# Reshaping a minibinder for a YjbF family lipoprotein

The target is a YjbF family lipoprotein from Stenotrophomonas: MLFAVALTALAGCTTGSRATADGIKLLFTRDPAPTEAQIAANRFPQAYVTADDISGVIVLGYVDDGQQVWYAGNHAILHSNAEGLFSGISKDGEAYESQIVGTSPFQNLNTITATTQVSRKYDWLPDYKMGVEVTGTLARVGRETVEIGGRSMELIRFKEQLHGGGMSGTNTYWVDPGTGFIWKSKQYLAPDYAIEVVQLKPYKPAGR

The starting minibinder is: NELSPSELFFQALEMGQKRRNGEEPPNLEDVLSRLSPEQQEFFLKAIEAAEDDDQEGQMKYFKKLLHA

The two are predicted to dock like this:
């Protein structure tokens, strides 16, 4: 089953791209969410990303010093930690990165009950703005039922109001009550750019 | 034409899944012709890992491919 190149099923018309003969998928940045059959056919960790300019399945490529590197079929590369917090995206000469400065509440987000301040720094490469300081006000909203990959899950919703650096968006996180894992999130990586990520098959590293 | 890391990753995954289903992957020779001998070794091992549903192996050899 062709997971990230499902558009190769259209490839009776496939032309050579700068990438491969199957590059029609790499030229289109909008993929629909995968069916349950498509998710089952690819046994590797996978998530679904949505942003203004892209949507599609991303698959875990590798882990480097605790950073998970995810690949999308449109040349985008995303980074996350083991808790499912995505911190950046790079694509076609653009990059948006967020860094938490100091102690992060996201390591155990399920245990956070008080409003918490998050210090962040952003880098925006086409704008050449580096180290932009932003504060997030993180608050627990409550438990709710969320649909994840066709399953109903009870998760804890958190909101993070961003302030500073031109940022005014609200990030949202849906967190596993038992583990703190972030199953779904919407995060602003720049004032006018947000990504939504839904975990379809989370990565579970062998052995602790 | 040079293949991006994303393209190499999805090619290896696709090829491994095709072999698991009893199909010969198209364009394997074409992809291999664009790689150094060391990269070819790691690319083939990543395909084998994907064929065997070996998640850790696939990630291991793909990482080695990128750094070769």
């Amino acid at each position: 089953m062709l997971f990230a190149v499902a558009l190769t099923a259209l490839a009776g018309c496939t032309t050579g791209s700068r990438a491969t003969a199957d590059g029609i998928k790499l030229l289109f940045t909008r993929d629909p969410a995968p069916t349950e059959a498509q998710i089952a056919a690819n046994r590797f960790p996978q998530a679904y990303v949505t942003a203004d300019d892209i949507s599609g399945v991303i698959v875990l490529g590798y882990v480097d010093d605790g950073q998970q590197v995810w690949y999308a079929g449109n040349h985008a590369i995303l980074h996350s930690n083991a808790e499912g917090l995505f911190s950046g995206i790079s694509k076609d000469g653009e990059a948006y990165e967020s860094q938490i400065v100091g102690t992060s509440p996201f390591q155990n987000l399920n245990t956070i009950t008080a409003t918490t301040q998050v210090s962040r720094k952003y880098d925006w490469l086409p704008d050449y703005k580096m180290g932009v300081e932003v504060t997030g006000t993180l608050a627990r909203v409550g438990r709710e039922t969320v649909e994840i990959g066709g399953r109903s899950m009870e998760l804890i919703r958190f909101k993070e109001q961003l302030h500073g650096g031109g940022m005014s968006g609200t990030n949202t996180y849906w967190v596993d009550p038992g583990t703190g894992f972030i199953w779904k999130s919407k995060q602003y990586l720049a004032p006018d750019y947000a990504i939504e990520v839904v975990q379809l098959k989370p990565y579970k590293p062998a052995g602790r | 034409n040079e293949l991006s890391p994303s393209e190499l990753f999805f090619q290896a995954l696709e090829m491994g899944q095709k072999r698991r289903n009893g199909e010969e992957p198209p364009n394997l020779e074409d992809v291999l012709s664009r790689l150094s001998p060391e990269q070819q070794e790691f690319f083939l091992k990543a395909i084998e890992a994907a064929e065997d549903d070996d998640q850790e192996g696939q990630m291991k050899y793909f990482k080695k491919l990128l750094h070769a």

All structures and effects described here come from computation, and none has been measured in the laboratory.

## The binder's loops and fourth helix

Step 1 makes two swaps in the binder, Asn27 to Ile and Asp54 to Asn. Both residues sit in loops, with no lasting contact with the target. The variant is predicted to bind far worse and has no reliable placement on the target. No lost contact explains this, and the starting design is kept.

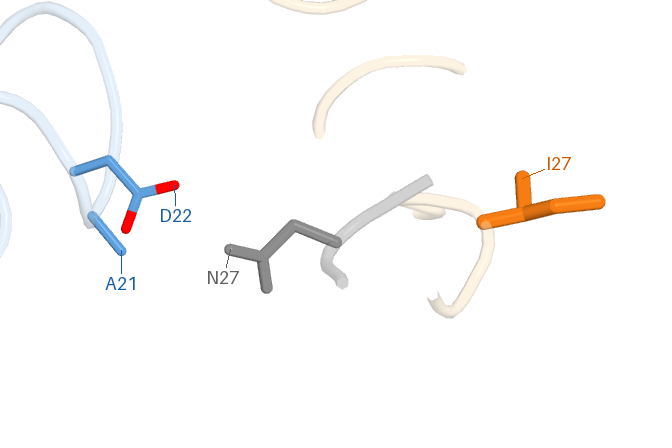
Asn27 to Ile, overlaid on the earlier pose, with the old side chain in gray, the new one in orange and target Ala21 and Asp22 in blue. Throughout, dashed lines are the polar contacts of just the one model drawn; the text counts only contacts that most of the models share.

Step 2 changes Glu56 to Ile and Phe62 to Leu in the binder's fourth helix. Glu56 hydrogen-bonds to target Tyr203, while Phe62 lies against target Gly61, Tyr62 and Tyr71. The modelled interaction gets much weaker, and both swaps are dropped. No convincing complex forms, perhaps because isoleucine cannot make the hydrogen bond, or because leucine covers the tyrosines less well than a flat ring.

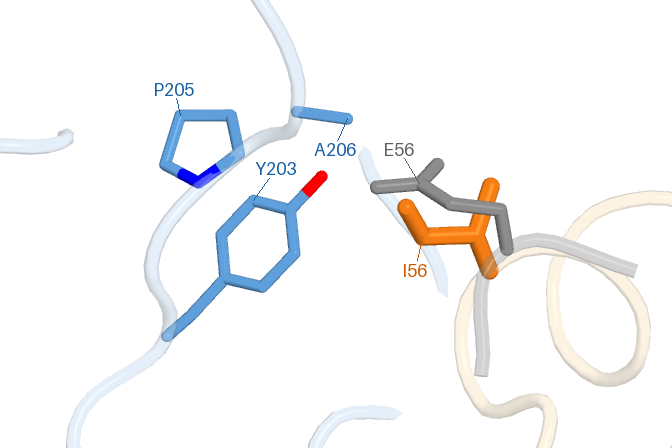
Glu56 to Ile, overlaid on the earlier pose, near target Tyr203, Pro205 and Ala206.

## Around the target's Arg43

In step 3, Arg20 to Pro comes with Asp53 to Glu. Arg20, in the binder's first helix, holds its positive charge near target Arg43, which binder loop residue Asp53 touches and pairs with in a salt bridge. Predicted binding is far worse, with no dependable pose, so neither swap stays. Proline may disrupt the helix, or the longer glutamate may misplace the bridge.

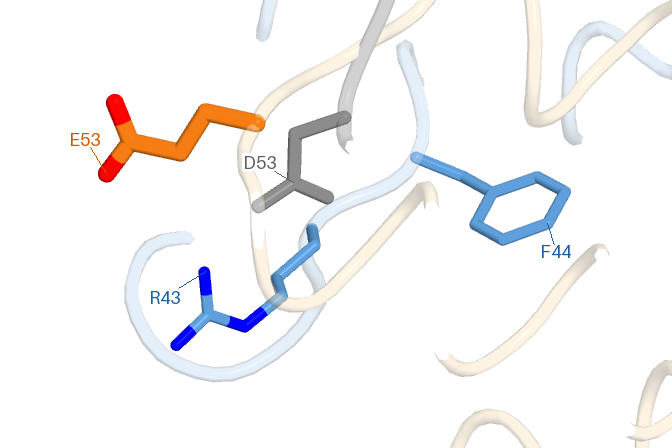
Asp53 to Glu beside target Arg43 and Phe44.

Step 4 tries Arg20 to His, at the same site beside target Arg43, and Ala50 to Val, where the binder's third helix grazes target Phe44. The modelled interaction gets stronger, making this the best design so far.

His20 now rests against target Arg43, and the backbone of Val50 hydrogen-bonds to that arginine. As the binder shifts, its Leu66 reaches target Tyr71, while some contacts lapse, including the hydrogen bond from its Glu56 to target Tyr203. Mostly neutral histidine probably relieves repulsion between the arginines, though valine may contribute as well.

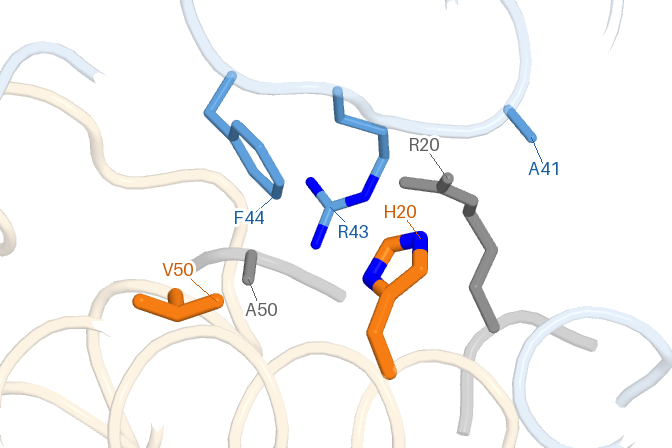
Arg20 to His and Ala50 to Val with target Ala41, Arg43 and Phe44.

## Along the target strand carrying Tyr62

Step 5 takes this design and changes Phe62 to Leu and Lys63 to Glu. Phe62 now only brushes target Gly61, whereas Lys63 lies along target Tyr62 and forms a salt bridge with target Asp64. The variant is predicted to bind far worse and is set aside. Its position is uncertain, but replacing a positive charge with a negative one opposite an aspartate is a plausible cause.

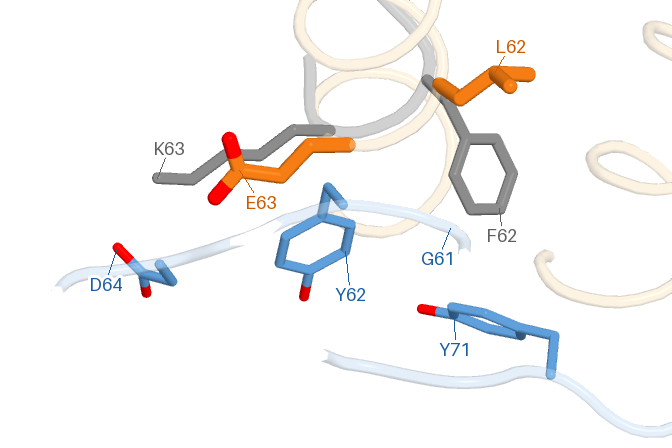
Lys63 to Glu and Phe62 to Leu, overlaid on the earlier pose, with target Gly61, Tyr62, Asp64 and Tyr71.

Step 6 pairs Phe62 to Leu with Glu14 to Asn, at a first-helix position that just reaches target Ile24. The modelled interaction weakens sharply, leaving no trustworthy pose, and the pair is discarded. Every variant with Leu62 has fared badly, which suggests that the ring matters more than its light contact implies, though that swap is never made alone.

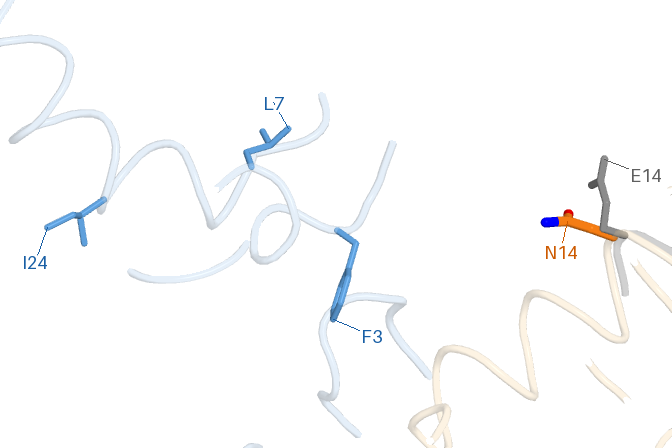
Glu14 to Asn with target Phe3, Leu7 and Ile24.

Step 7 combines Glu48 to Asp and Met59 to Leu. Glu48, in the third helix, has no regular target partner, while Met59, in the fourth, touches target Tyr62 and Tyr203. This variant is predicted to bind far better and becomes the best design so far.

Leu59 keeps both tyrosine contacts and adds target Leu60. In the adjusted pose, binder Gln17 hydrogen-bonds to target Arg43, and binder Lys63 settles against target Asp64. Branched and less flexible than methionine, leucine may fit this hydrophobic patch more snugly, but its effect cannot be separated from that of Asp48.

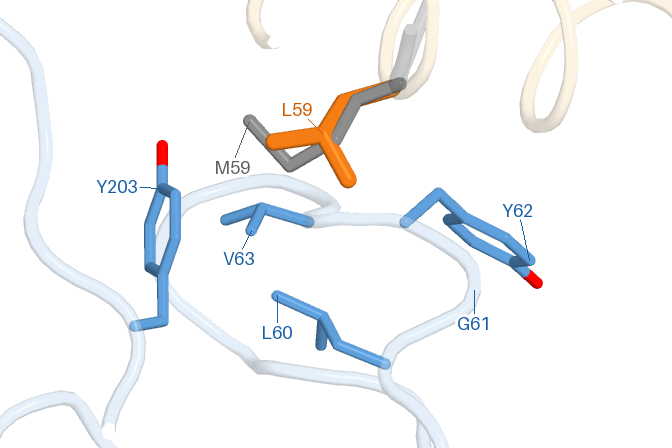
Met59 to Leu among target Leu60, Gly61, Tyr62, Val63 and Tyr203.

## The binder's first helix and its surroundings

Step 8 is a single swap, Pro5 to Asp, where the start of the first helix lightly touches target Tyr71. The modelled interaction gets stronger, and Asp5 joins the best design so far. The contact remains just as faint, so it does not explain the gain. One possibility is that the negative charge stabilizes the helix's amino end, where aspartate is often favorable.

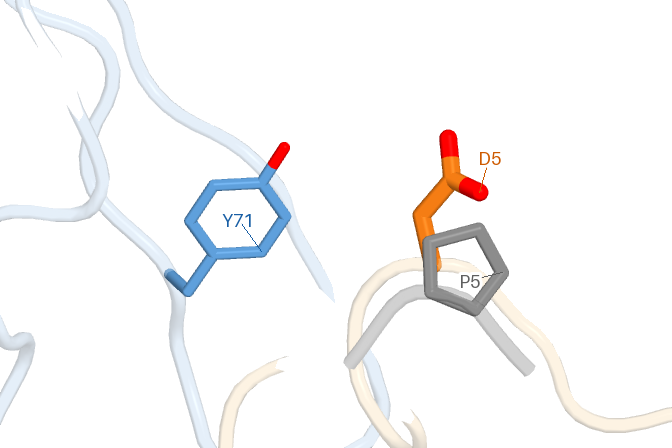
Pro5 to Asp next to target Tyr71.

Step 9 introduces Ser4 to Thr and Gln17 to Glu. Loop residue Ser4 has no consistent target contact, and Gln17, in the first helix, hydrogen-bonds to target Arg43. Predicted binding is about the same, so neither is adopted.

The pose moves, with Thr4 touching and hydrogen-bonding to target His75. Glu17 lies against target Arg43 and Phe44 and forms a salt bridge with the arginine. The cost of taking polar groups out of water may cancel what these new contacts offer.

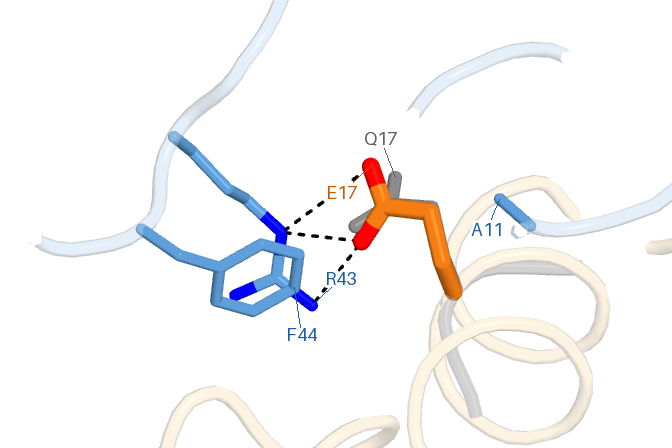
Gln17 to Glu with target Ala11, Arg43 and Phe44, the old binder overlaid on the new pose.

Step 10 changes Asn27 to Glu in a loop and Arg34 to Lys in the second helix, neither of which engages the target. The modelled interaction holds about level, and the swaps are left behind. Although the binder shifts, both new side chains stay out of the interface, which probably explains their tolerance.

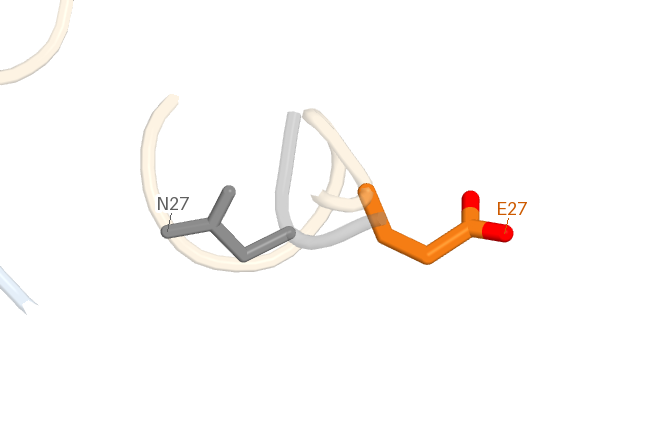
Asn27 to Glu, the old binder overlaid on the new pose, with no target residue near enough to draw.

Step 11 puts Gln17 to Glu, at the hydrogen bond to target Arg43, together with Asn27 to Glu in the outlying loop. Predicted binding hardly changes, and the best design so far stands. Glu17 again bridges to target Arg43 and touches target Phe44, while Glu27 finds no partner. The salt bridge seems worth about as much as the hydrogen bond it replaces.

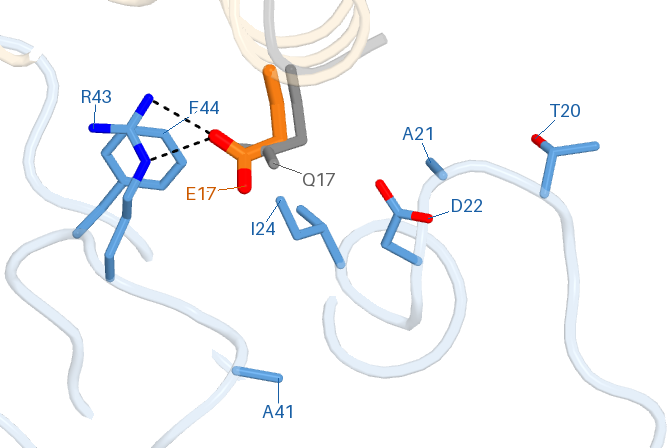
Gln17 to Glu with nearby target residues, including Ala41, Arg43 and Phe44.

## The target's Phe44 and the Val59 patch

Step 12 swaps Gln58 to Phe, where the fourth helix leans on target Phe44. The variant is predicted to bind far worse and is not kept.

Phe58 still touches target Phe44, but the binder moves. It gains contacts with target Arg43, Pro45 and Tyr203, yet its Ser6 and Gln17 lose their hydrogen bonds to the target's Ala72 backbone and Arg43, and its Leu66 leaves target Tyr71. The bulkier ring apparently fits only at the expense of interactions elsewhere.

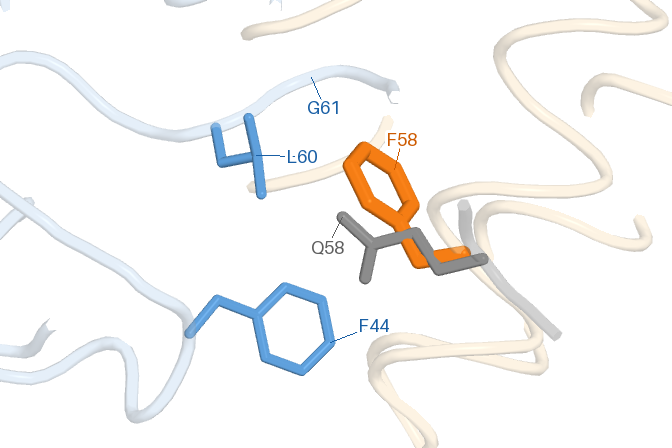
Gln58 to Phe with target Phe44, Leu60 and Gly61.

Step 13 joins Phe9 to Val with Asn27 to Glu. Phe9 reaches from the first helix across target Val59, Leu60, Gly61 and Tyr71, while Asn27 has no stable contact. The modelled interaction gets weaker, and both swaps are dropped.

Val9 retains only target Tyr71, and Glu27 remains unengaged. The shifted binder finds new contacts through its Leu13 and Gln17, but its Val50 and Gln58 come off target Phe44. Since Glu27 is tolerated in other variants, the likely problem is that valine is too small to cover the strand.

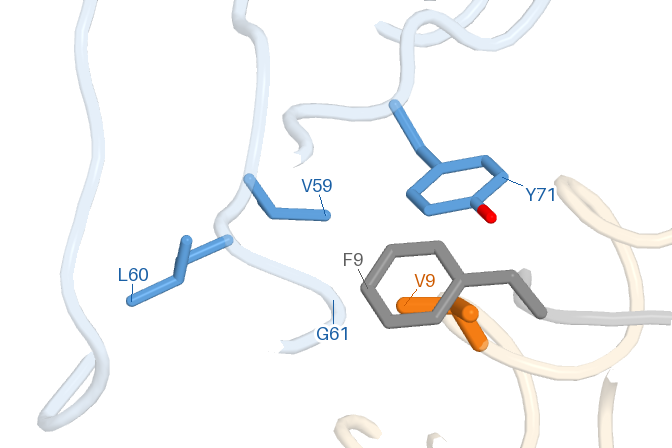
Phe9 to Val facing target Val59, Leu60, Gly61 and Tyr71.

## Polar groups in and near the first helix

Step 14 makes the swaps Gln17 to Glu and Ile47 to Val. Gln17 hydrogen-bonds to target Arg43, and Ile47, in the third helix, lacks a steady partner on the target. Predicted binding is essentially unchanged, so neither is carried forward. Glu17 repeats its salt bridge and its contact with target Phe44, apparently another even trade, and Val47 stays outside the interface.

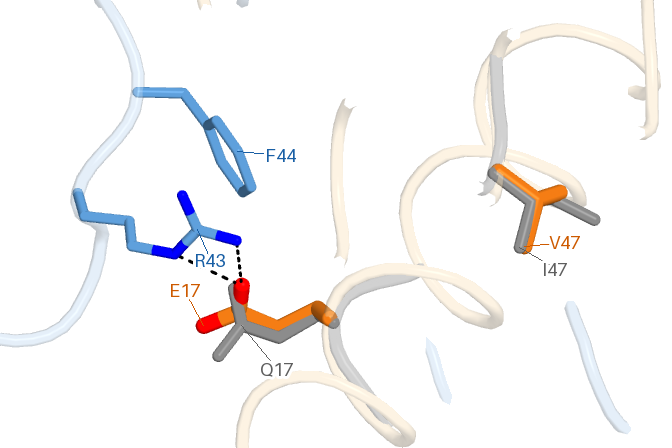
Gln17 to Glu and Ile47 to Val with target Arg43 and Phe44, the old binder overlaid on the new pose.

Step 15 changes Glu7 to His and Glu14 to His, two first-helix positions that by now make no persistent target contact. The modelled interaction becomes far weaker, and the glutamates stay. The pose shifts, but neither histidine engages the target, so direct contacts give no explanation. Losing two negative charges might alter longer-range attraction or helix stability.

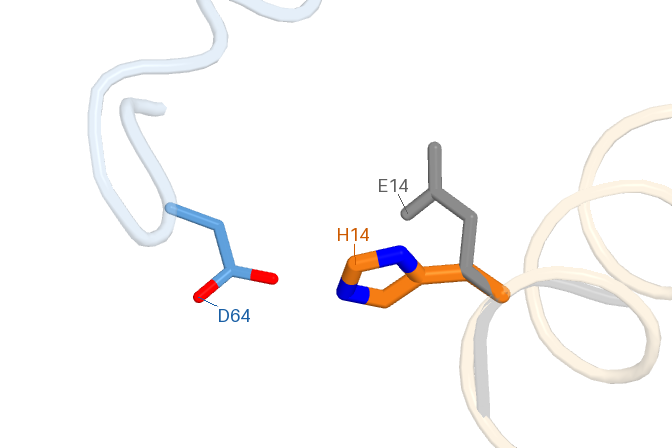
Glu14 to His with target Asp64, the old binder overlaid on the new pose.

In step 16, the first helix receives Gln17 to Lys and Asn21 to Ser. Of the old residues, only Gln17 holds the target, at Arg43. Predicted binding falls steeply, and the variant is rejected. In the altered pose, Lys17 touches target Phe44 but lacks the hydrogen bond, and Ser21 has no partner. Repulsion between the lysine and target Arg43 is a likely contributor.

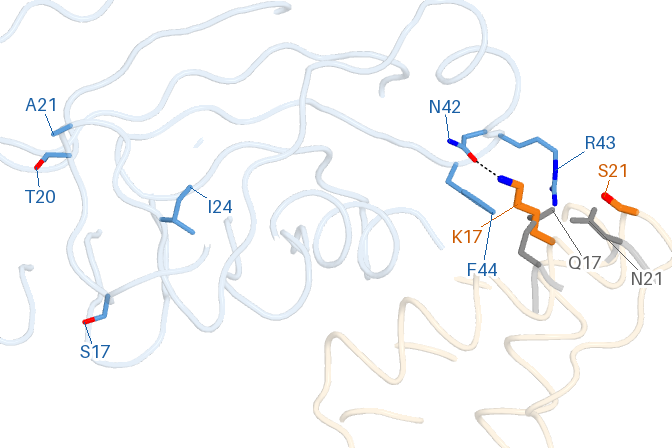
Gln17 to Lys and Asn21 to Ser with target residues including Asn42, Arg43 and Phe44.

Step 17 tries Phe9 to Tyr, over target Val59, Leu60, Gly61 and Tyr71, along with Gln17 to Arg, at the hydrogen bond to target Arg43. The design is predicted to bind far worse, and neither swap survives. No clear binding arrangement emerges. Tyrosine may force a hydroxyl into a close-fitting patch, the new arginine may repel the target's, or both.

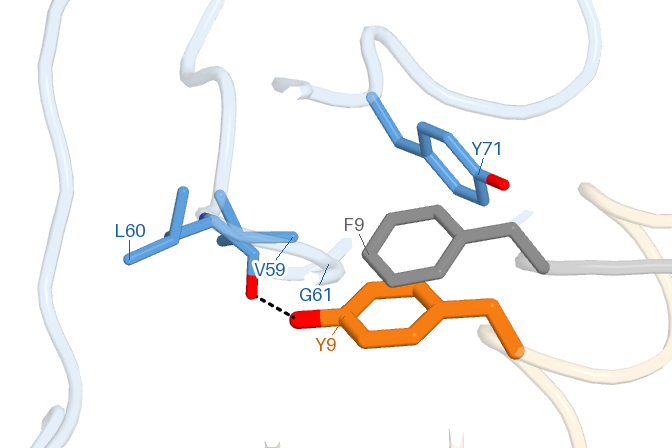
Phe9 to Tyr with target Val59, Leu60, Gly61 and Tyr71.

Step 18 changes only Ser4 to Thr, at a loop position without a regular target contact. The modelled interaction is about as strong as before, and serine is retained. The binder shifts and Thr4 just skims target His75, probably too lightly to matter.

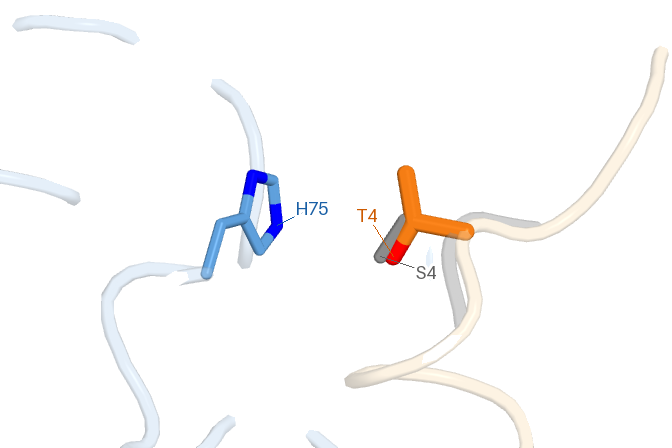
Ser4 to Thr near target His75, the old binder overlaid on the new pose.

## The whole interface

The overall best design comes from step 8 and is predicted to bind far better than the start. It carries Pro5 to Asp, Arg20 to His, Glu48 to Asp, Ala50 to Val and Met59 to Leu.

Its sequence is: NELSDSELFFQALEMGQKRHNGEEPPNLEDVLSRLSPEQQEFFLKAIDAVEDDDQEGQLKYFKKLLHA

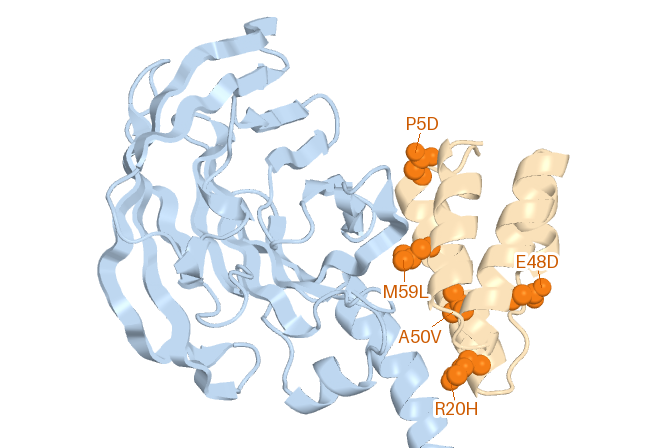
The final complex, with the target in pale blue, the binder in pale orange and the side chains that differ from the start as orange spheres.

The predictions favor a binder that covers the target's strands with well-fitted hydrophobic side chains. Binder Phe9 and Phe10 lie over target Val59 and Tyr71, binder Leu59 meets target Leu60, Tyr62 and Tyr203, and binder Leu66 spans target Tyr62 and Tyr71. Polar links surround them: binder Ser6 to the target's Ala72 backbone, binder Lys63 to target Asp64, and binder His67 to target Tyr62. At binder position 5, aspartate is preferred to proline despite scarcely touching the target.

Around target Arg43, the predictions favor neutral or acidic partners: the binder's His20, Asp53, Val50 backbone, and either glutamine or glutamate at 17. Neighboring target Phe44 is held by binder Leu13, Val50 and Gln58.

The clearest thing to avoid is phenylalanine at binder position 58. Paired swaps also argue, less conclusively, against positive charge at 17 or 20, proline at 20, an acid at 63, replacing Phe9 or Phe62, and turning both Glu7 and Glu14 into histidine.